# Shaping a nanobody against a DUF465 protein

The starting design is a 126-residue nanobody (VHH) that sits against the helices of a DUF465 domain-containing protein from Alphaproteobacteria.

Target sequence: MSKDETALVQELLVKNSEFRTLHEEHQSLKQQIGETGRTMDQFTVERLKKRKLQLKDQMAIILAASSKG

Starting design: DVQLVESGGGLVQAGGSLRVSCAASGRTSSLFVMGWFRQAPGKEREFVAAIILAIEQPYYADSVKGRFTISRDSAKNTVYLQMNSLKPEDTAVYYCAAVKGIIDFNNIRPSDFAYWGQGTQVTVSS

The predicted pose of the binder on its target:
Amino acid sequence: MSKDETALVQELLVKNSEFRTLHEEHQSLKQQIGETGRTMDQFTVERLKKRKLQLKDQMAIILAASSKG
Amino acid sequence: DVQLVESGGGLVQAGGSLRVSCAASGRTSSLFVMGWFRQAPGKEREFVAAIILAIEQPYYADSVKGRFTISRDSAKNTVYLQMNSLKPEDTAVYYCAAVKGIIDFNNIRPSDFAYWGQGTQVTVSS
Repeated sequence: MSKDETALVQELLVKNSEFRTLHEEHQSLKQQIGETGRTMDQFTVERLKKRKLQLKDQMAIILAASSKG
Repeated sequence: DVQLVESGGGLVQAGGSLRVSCAASGRTSSLFVMGWFRQAPGKEREFVAAIILAIEQPYYADSVKGRFTISRDSAKNTVYLQMNSLKPEDTAVYYCAAVKGIIDFNNIRPSDFAYWGQGTQVTVSS
């Protein structure tokens, strides 16, 4: 991630509540996937990974919109 | 730091339907599973249904499969339990529960959950 992109992400975390909520959900899901171990089947784990990617894509859309302005 | 509030309990005739709701507030973004337990007088609290919030994947006790449906409203921090074909043996206090950590979905127990609501009474008359 470029220096300019990193700075924009930090700014969005401070001033954009939608972006901050998506970021918190993404971080929680990342931790939960790392903790799934032997207690969930692989199909369920893959569905969680797909949701994590969806959250990252939603954040990327906001980031791109902010960099145009 | 999570608060759970159930609503929608009441009196219903056998064969009828009822929907109970659980609203979560506080630091809810890290919740992993929400679910429903029930307790009849003189009995232990038993598992009814659970849902993995991020992917809306449901799990059910055998006694309620085909009759009860757990769901979430993605626009709200609310989980629902739709109860159809109700029987007198479904009479209980229904508790909403939540947990941030991982659980064993092959053996879902009350001790797996960290946050609990106050409960809502469901009474099914014969």

Residues are numbered sequentially along each chain, not by an antibody scheme. Every structure and outcome here comes from computation, not from a laboratory measurement.

In CDR1, the binder's F32 rests against target Q32, M40 and L48. In CDR2, A54 meets target L29, I55 lies along target R47 and L48 with a backbone hydrogen bond to R47, and Q57 hydrogen-bonds to target T44 and R47. In CDR3, I102 leans on target E35 and T36, while F105 covers M40 in a target loop. Substitutions are always in the binder, and each design is built on and compared with the current lead, the best so far.

## Design 1

Problem: What happens when G101L and I102A move bulk between neighboring CDR3 positions?

Solution: The pair is expected to help, and becomes the current lead. G101 has no stable contact, whereas L101 grazes target E35. A102 still reaches target E35 and T36, suggesting that isoleucine's bulk is unnecessary. Leucine may also restrain the loop, but neither substitution can be credited alone.

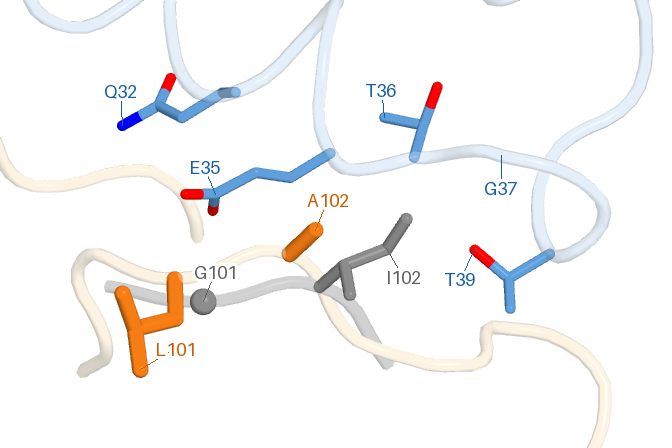
I102A and G101L near target Q32, E35, T36 and T39, with old side chains gray, new ones orange and target residues blue. Throughout, dashed lines are the polar contacts of just the one model drawn; the text goes by what most predictions agree on, which may be fewer bonds.

## Design 2

Problem: How do A54D in CDR2 and I103V in CDR3 fare?

Solution: The calculation strongly disfavors them. D54 keeps alanine's contact with target L29 but brings a negative charge close to target E25, a likely source of repulsion. Position 103 only brushes target T39 with either residue. Elsewhere, the binder's S30 and Q57 lose hydrogen bonds to target Q32 and T44, respectively.

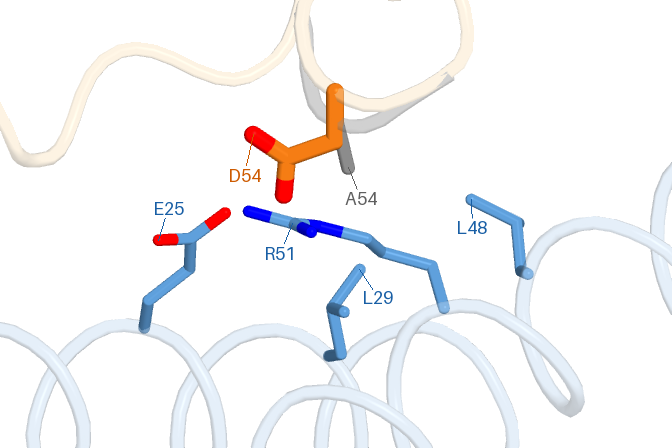
A54D beside target E25, L29, L48 and R51.

## Design 3

Problem: What follows from S30D in CDR1 together with I55L in CDR2?

Solution: They are expected to hurt. The backbone hydrogen bond from S30 to target Q32 disappears, leaving D30 only skimming target S28 and Q32. L55 keeps isoleucine's contacts with target R47 and L48, although neighboring A54 leaves target L29. Either substitution could be shifting its loop.

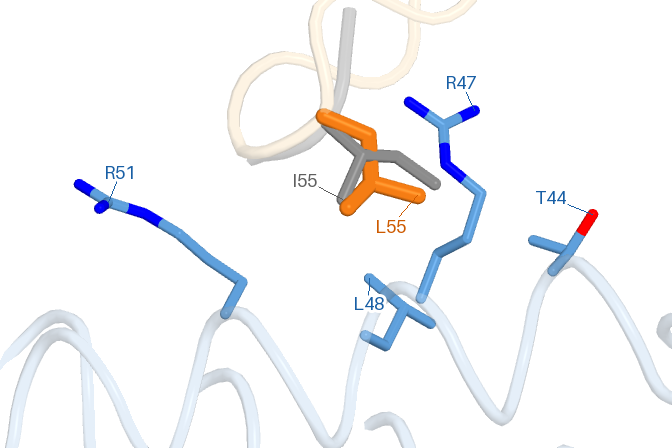
I55L among target T44, R47, L48 and R51.

## Design 4

Problem: What if Y59R and F105S replace two aromatic side chains?

Solution: This design is disfavored. Y59 makes only slight contact with target T44, and R59 makes none that lasts. Serine cannot cover target M40 as the F105 ring does. The binder's I52 now meets M40, which may partly compensate.

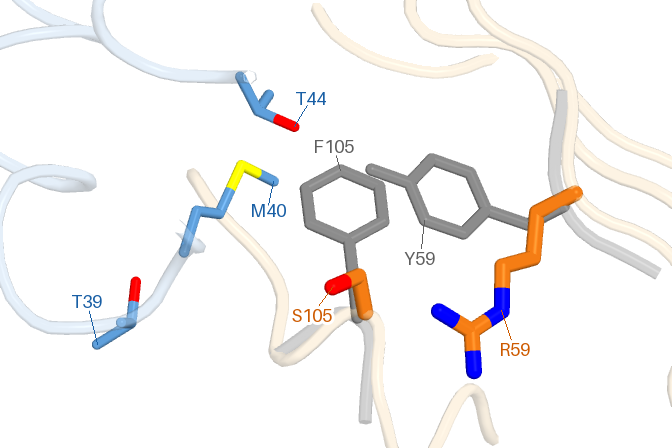
F105S and Y59R with target T39, M40 and T44.

## Design 5

Problem: How does the interface respond to F32M in CDR1 and F105Q in CDR3?

Solution: The pair is expected to hurt badly. M32 keeps target Q32 but trades L48 for T36 and M40. Q105 gives up the M40 contact for a hydrogen bond to target D41. The binder's S30 and K100 both lose backbone bonds to target Q32, suggesting that these flexible side chains seat the loops less well.

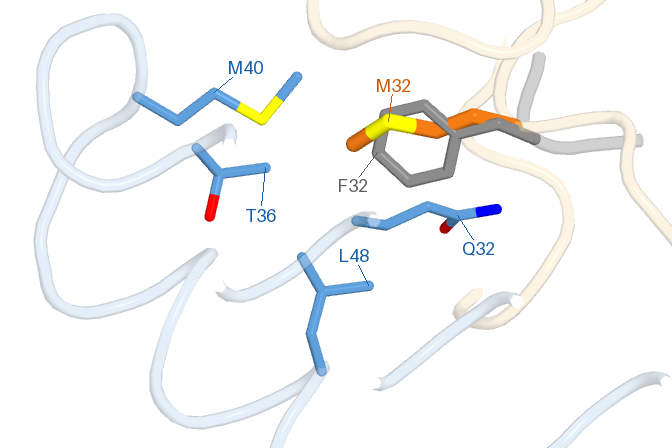
F32M near target Q32, T36, M40 and L48.

## Design 6

Problem: Does combining Q57E with I103V help or hurt?

Solution: The calculation favors it, making this the current lead. E57 keeps the hydrogen bond to target T44 and turns the one to R47 into a salt bridge, plausibly outweighing the like charge of nearby target D41. V103 gains a backbone bond to target T39, and the binder's R27 pairs with target E24. Since I103V also appears in design 2, its value alone remains unclear.

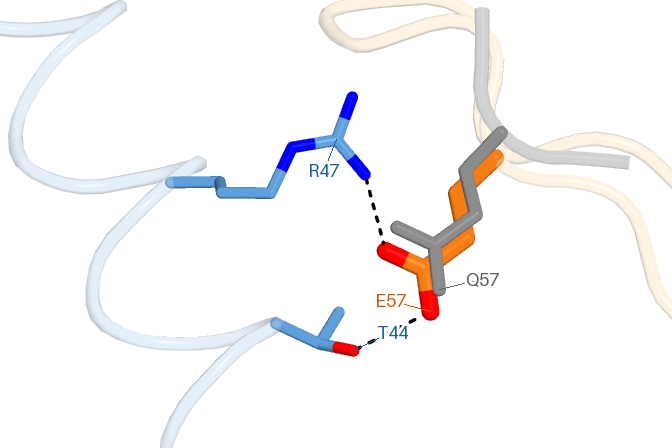
Q57E beside target T44 and R47.

## Design 7

Problem: What comes of enlarging two CDR1 residues with S29N and F32W?

Solution: The change is expected to hurt. N29 keeps serine's hydrogen bond to target E24 and adds contact with T21. W32 hydrogen-bonds to target Q32 and trades T36 for L48. However, the binder's S30 loses its bond to target Q32, and L101 leaves target Q31 and E35, so the larger ring may displace its neighbors.

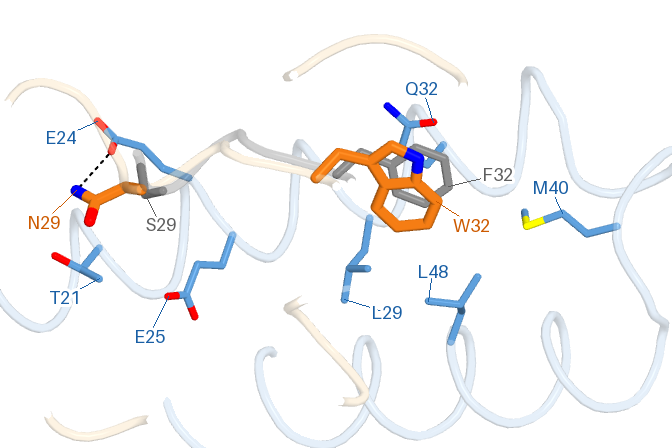
F32W and S29N with target T21, E24, Q32 and L48.

## Design 8

Problem: How do the branched side chains of A54T and E57V do in CDR2?

Solution: They are disfavored by the calculation. V57 can form neither glutamate's salt bridge to target R47 nor its hydrogen bond to T44, and merely grazes both. T54 loosens alanine's contact with target L29, and the binder's R27 loses target E24. The missing charge pairs offer a likely explanation.

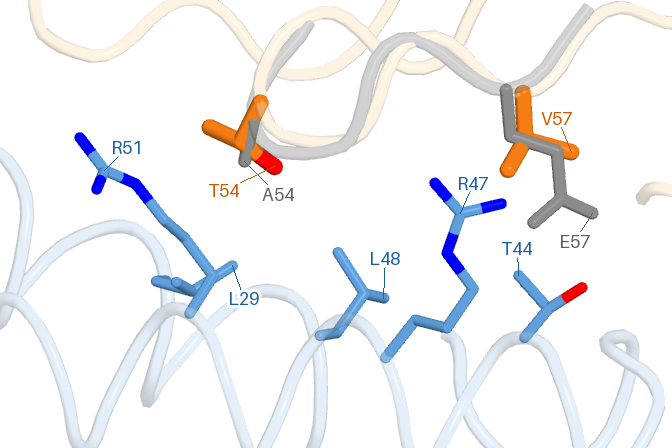
E57V and A54T near target L29, T44, R47 and L48.

## Design 9

Problem: What do two methionines, A54M and L101M, bring?

Solution: Together they are expected to hurt. M54 reaches target E25 as well as L29. M101, however, only brushes target Q32, whereas L101 lies against target Q31 and E35 and bonds through its backbone to T36. The binder's S30 and K100 also lose their bonds to target Q32, so the added reach seems a poor trade.

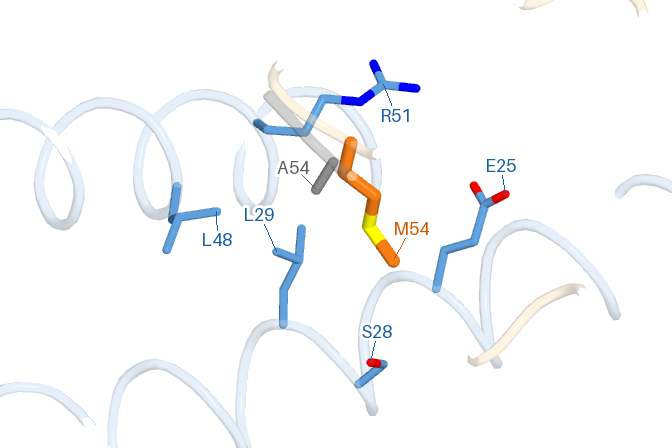
A54M with target E25, S28, L29 and R51.

## Design 10

Problem: What is the effect of F32L paired with F105Y?

Solution: The pair is heavily disfavored, and the model cannot place the binder reliably. In the current lead, F32 rests on target Q32 and T36, while F105 spans target T36, T39 and M40. Tyrosine's hydroxyl might fit poorly there, but without a dependable structure that is conjecture.

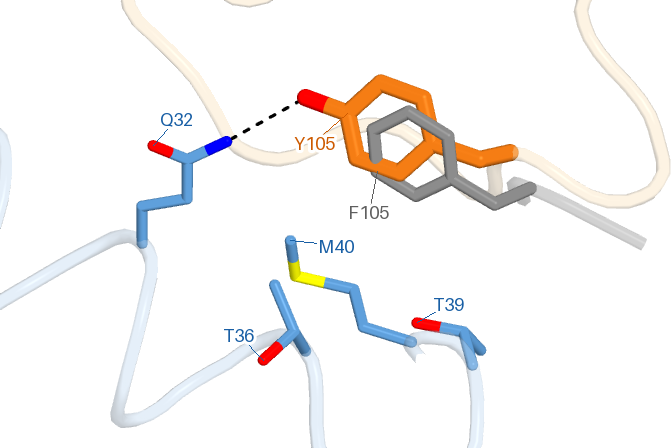
F105Y near target T36, T39 and M40.

## Design 11

Problem: How does CDR1 take L31I and F32G?

Solution: These are expected to hurt severely. Glycine removes the ring that meets target Q32 and T36. I31 swaps leucine's faint touch on target Q32 for one on S28, which G32 also just reaches. Even the binder's E57 loses target T44, suggesting a shift that spreads beyond CDR1.

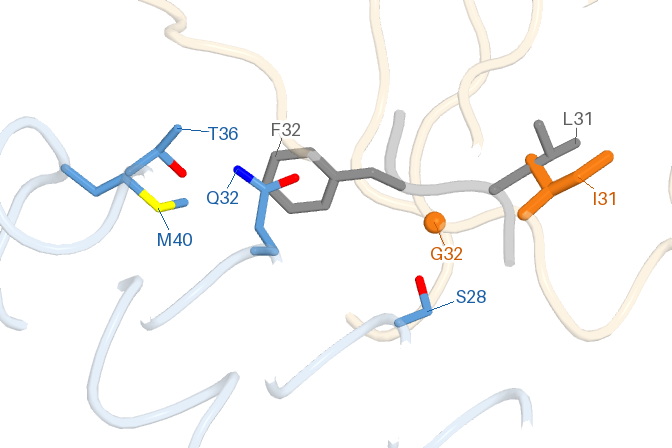
F32G and L31I with target S28, Q32, T36 and M40.

## Design 12

Problem: Where do Y59M in CDR2 and A102V in CDR3 take the design?

Solution: The calculation disfavors the result. M59 loses tyrosine's light touch on target T44. A102 lightly meets target E35 and T36, whereas V102 makes a backbone bond to target Q32. The binder's S30 moves its bond from target Q32 to S28, and F32 slides from target T36 toward L29 and L48. Extra bulk at 102 may be nudging CDR1.

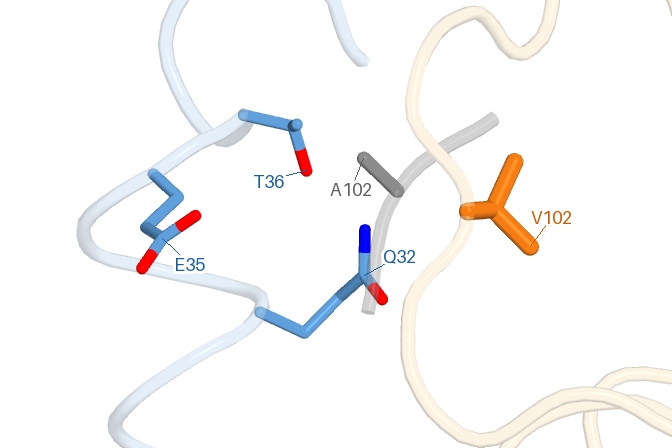
A102V beside target Q32, E35 and T36.

## Design 13

Problem: What happens with the smaller hydrophobic residues of I52V and F105L?

Solution: They are expected to hurt greatly. L105 retains target M40 but loses phenylalanine's contacts with T36 and T39, and backbone bonds from binder positions 103 and 105 to T39 vanish. V52 keeps only L48 of isoleucine's faint contacts with target M40, T44 and L48. Hydrophobicity alone seems insufficient here.

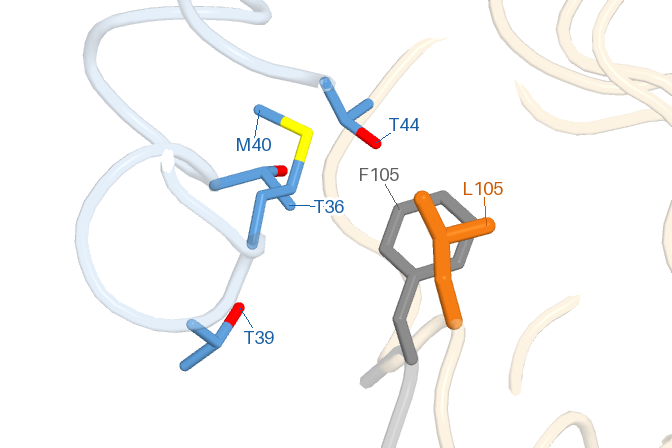
F105L among target T36, T39, M40 and T44.

## Design 14

Problem: How do E57P in CDR2 and L101K in CDR3 turn out?

Solution: The calculation strongly disfavors them and finds no trustworthy binding arrangement. Proline removes the charge that pairs with target R47 and constrains the backbone. Lysine might seem to suit target E35, but it replaces a leucine that fits against Q31 and E35. Either could be responsible.

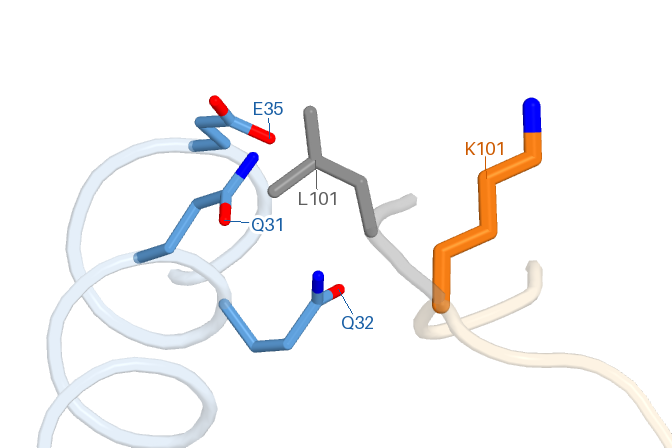
L101K near target Q31, Q32 and E35.

## Design 15

Problem: What does adding bulk to CDR3 through A102L and V103I do?

Solution: It is expected to hurt. I103 leans on target T36 but lacks valine's backbone bond to T39. L102 bonds through its backbone to target Q32, and the binder's S30 and F32 shift just as in design 12. That repetition supports the inference that position 102 has little spare room.

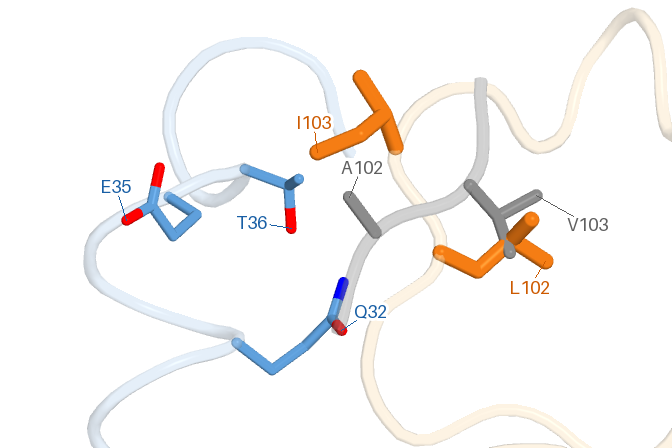
V103I and A102L with target Q32, E35 and T36.

## Design 16

Problem: What results from L31P and F32L in CDR1?

Solution: This combination is disfavored. P31 loses leucine's slight contact with target Q32. L32 keeps target Q32 but moves from T36 toward S28 and L29, while the binder's S30 and K100 lose their bonds to target Q32. F32L still docks here, so it does not by itself explain the uncertain placement in design 10.

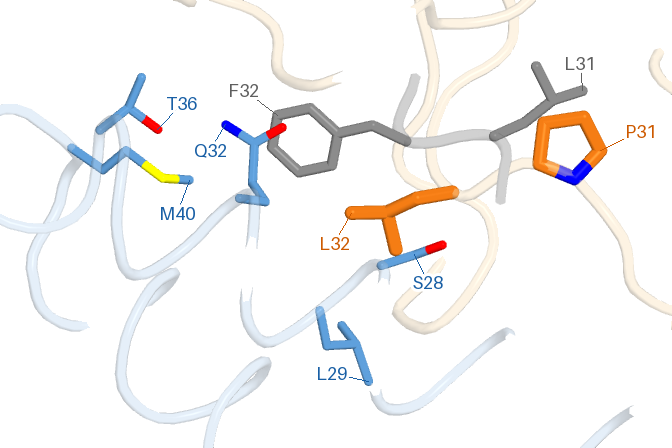
F32L and L31P near target S28, L29, Q32 and T36.

## Design 17

Problem: How do S29V in CDR1 and D104N in CDR3 fare?

Solution: They are expected to help, and this design becomes the current lead. V29 exchanges serine's hydrogen bond to target E24 for contact across T21, E24 and E25, probably using their nonpolar carbons. N104, like aspartate, only skims target T39. Removing a negative charge near an acidic surface may contribute, though the contacts do not show it.

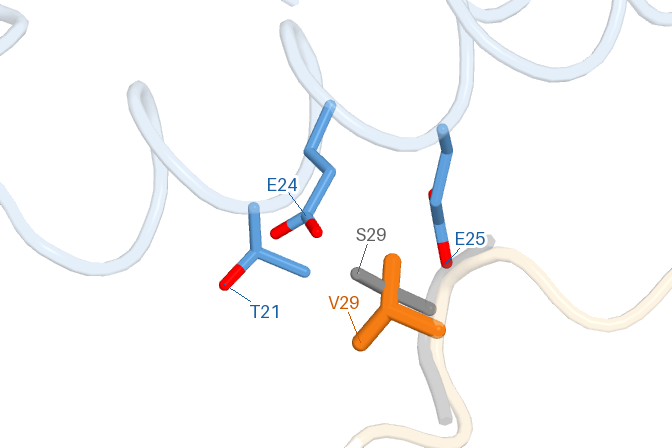
S29V beside target T21, E24 and E25.

## Design 18

Problem: What follows from F32N in CDR1 with I52P in CDR2?

Solution: The calculation disfavors them by a wide margin, and yields no credible complex. Asparagine removes the ring lying against target Q32 and T36. Proline replaces an isoleucine close to target M40, T44 and L48, and may distort CDR2. Their effects cannot be separated.

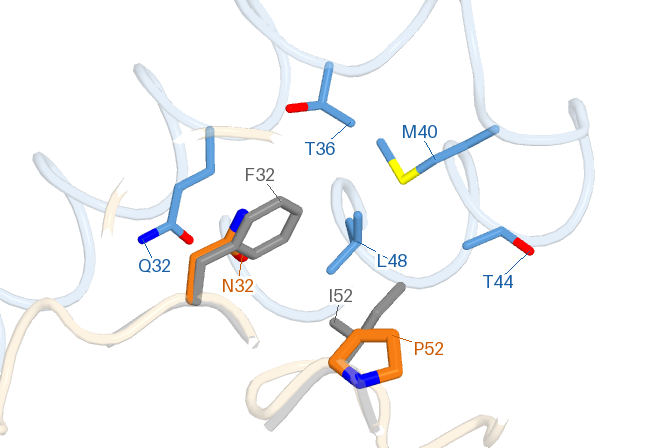
F32N and I52P laid onto the earlier design's pose, with target Q32, T36, M40, T44 and L48.

## What this target wants from a binder

Design 17 is the best overall, carrying S29V, Q57E, G101L, I102A, I103V and D104N. It is strongly favored over the start, with a confidently predicted interface.

Final design: DVQLVESGGGLVQAGGSLRVSCAASGRTVSLFVMGWFRQAPGKEREFVAAIILAIEEPYYADSVKGRFTISRDSAKNTVYLQMNSLKPEDTAVYYCAAVKLAVNFNNIRPSDFAYWGQGTQVTVSS

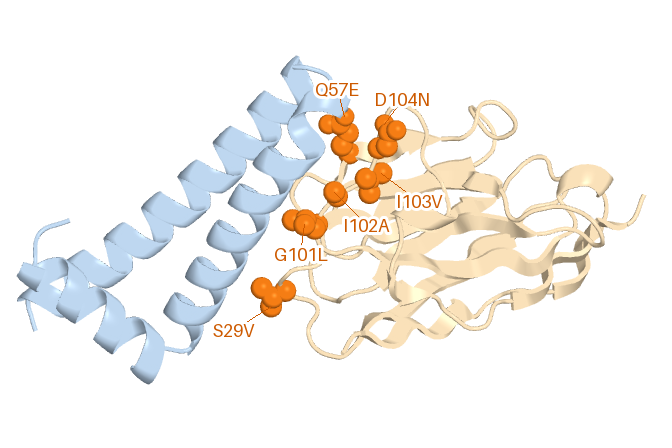
The whole final complex, with the target pale blue, the binder pale orange and side chains that differ from the start as orange spheres.

Because substitutions come in pairs, single-position preferences are inferences. The predictions favor phenylalanine at binder position 32, against target Q32 and T36, and at 105, across target T36, T39 and M40. Every design replacing either ring fares worse.

Around these rings, they favor charges that complement the target: binder R27 facing target E24, and E57 facing target R47 and T44. Aliphatic side chains suit the helix surfaces, with binder V29 over target T21, E24 and E25, I55 along target R47 and L48, and L101 against target Q31 and E35. Binder positions 54 and 102 do best as small alanines.

The predictions also favor keeping the backbone hydrogen bonds from binder S30 and K100 to target Q32, and from V103 and F105 to target T39. They argue against an acid at binder position 54 near target E25, extra bulk at 102, the prolines tried in CDR1 and CDR2, and any new contact gained at the cost of that backbone network.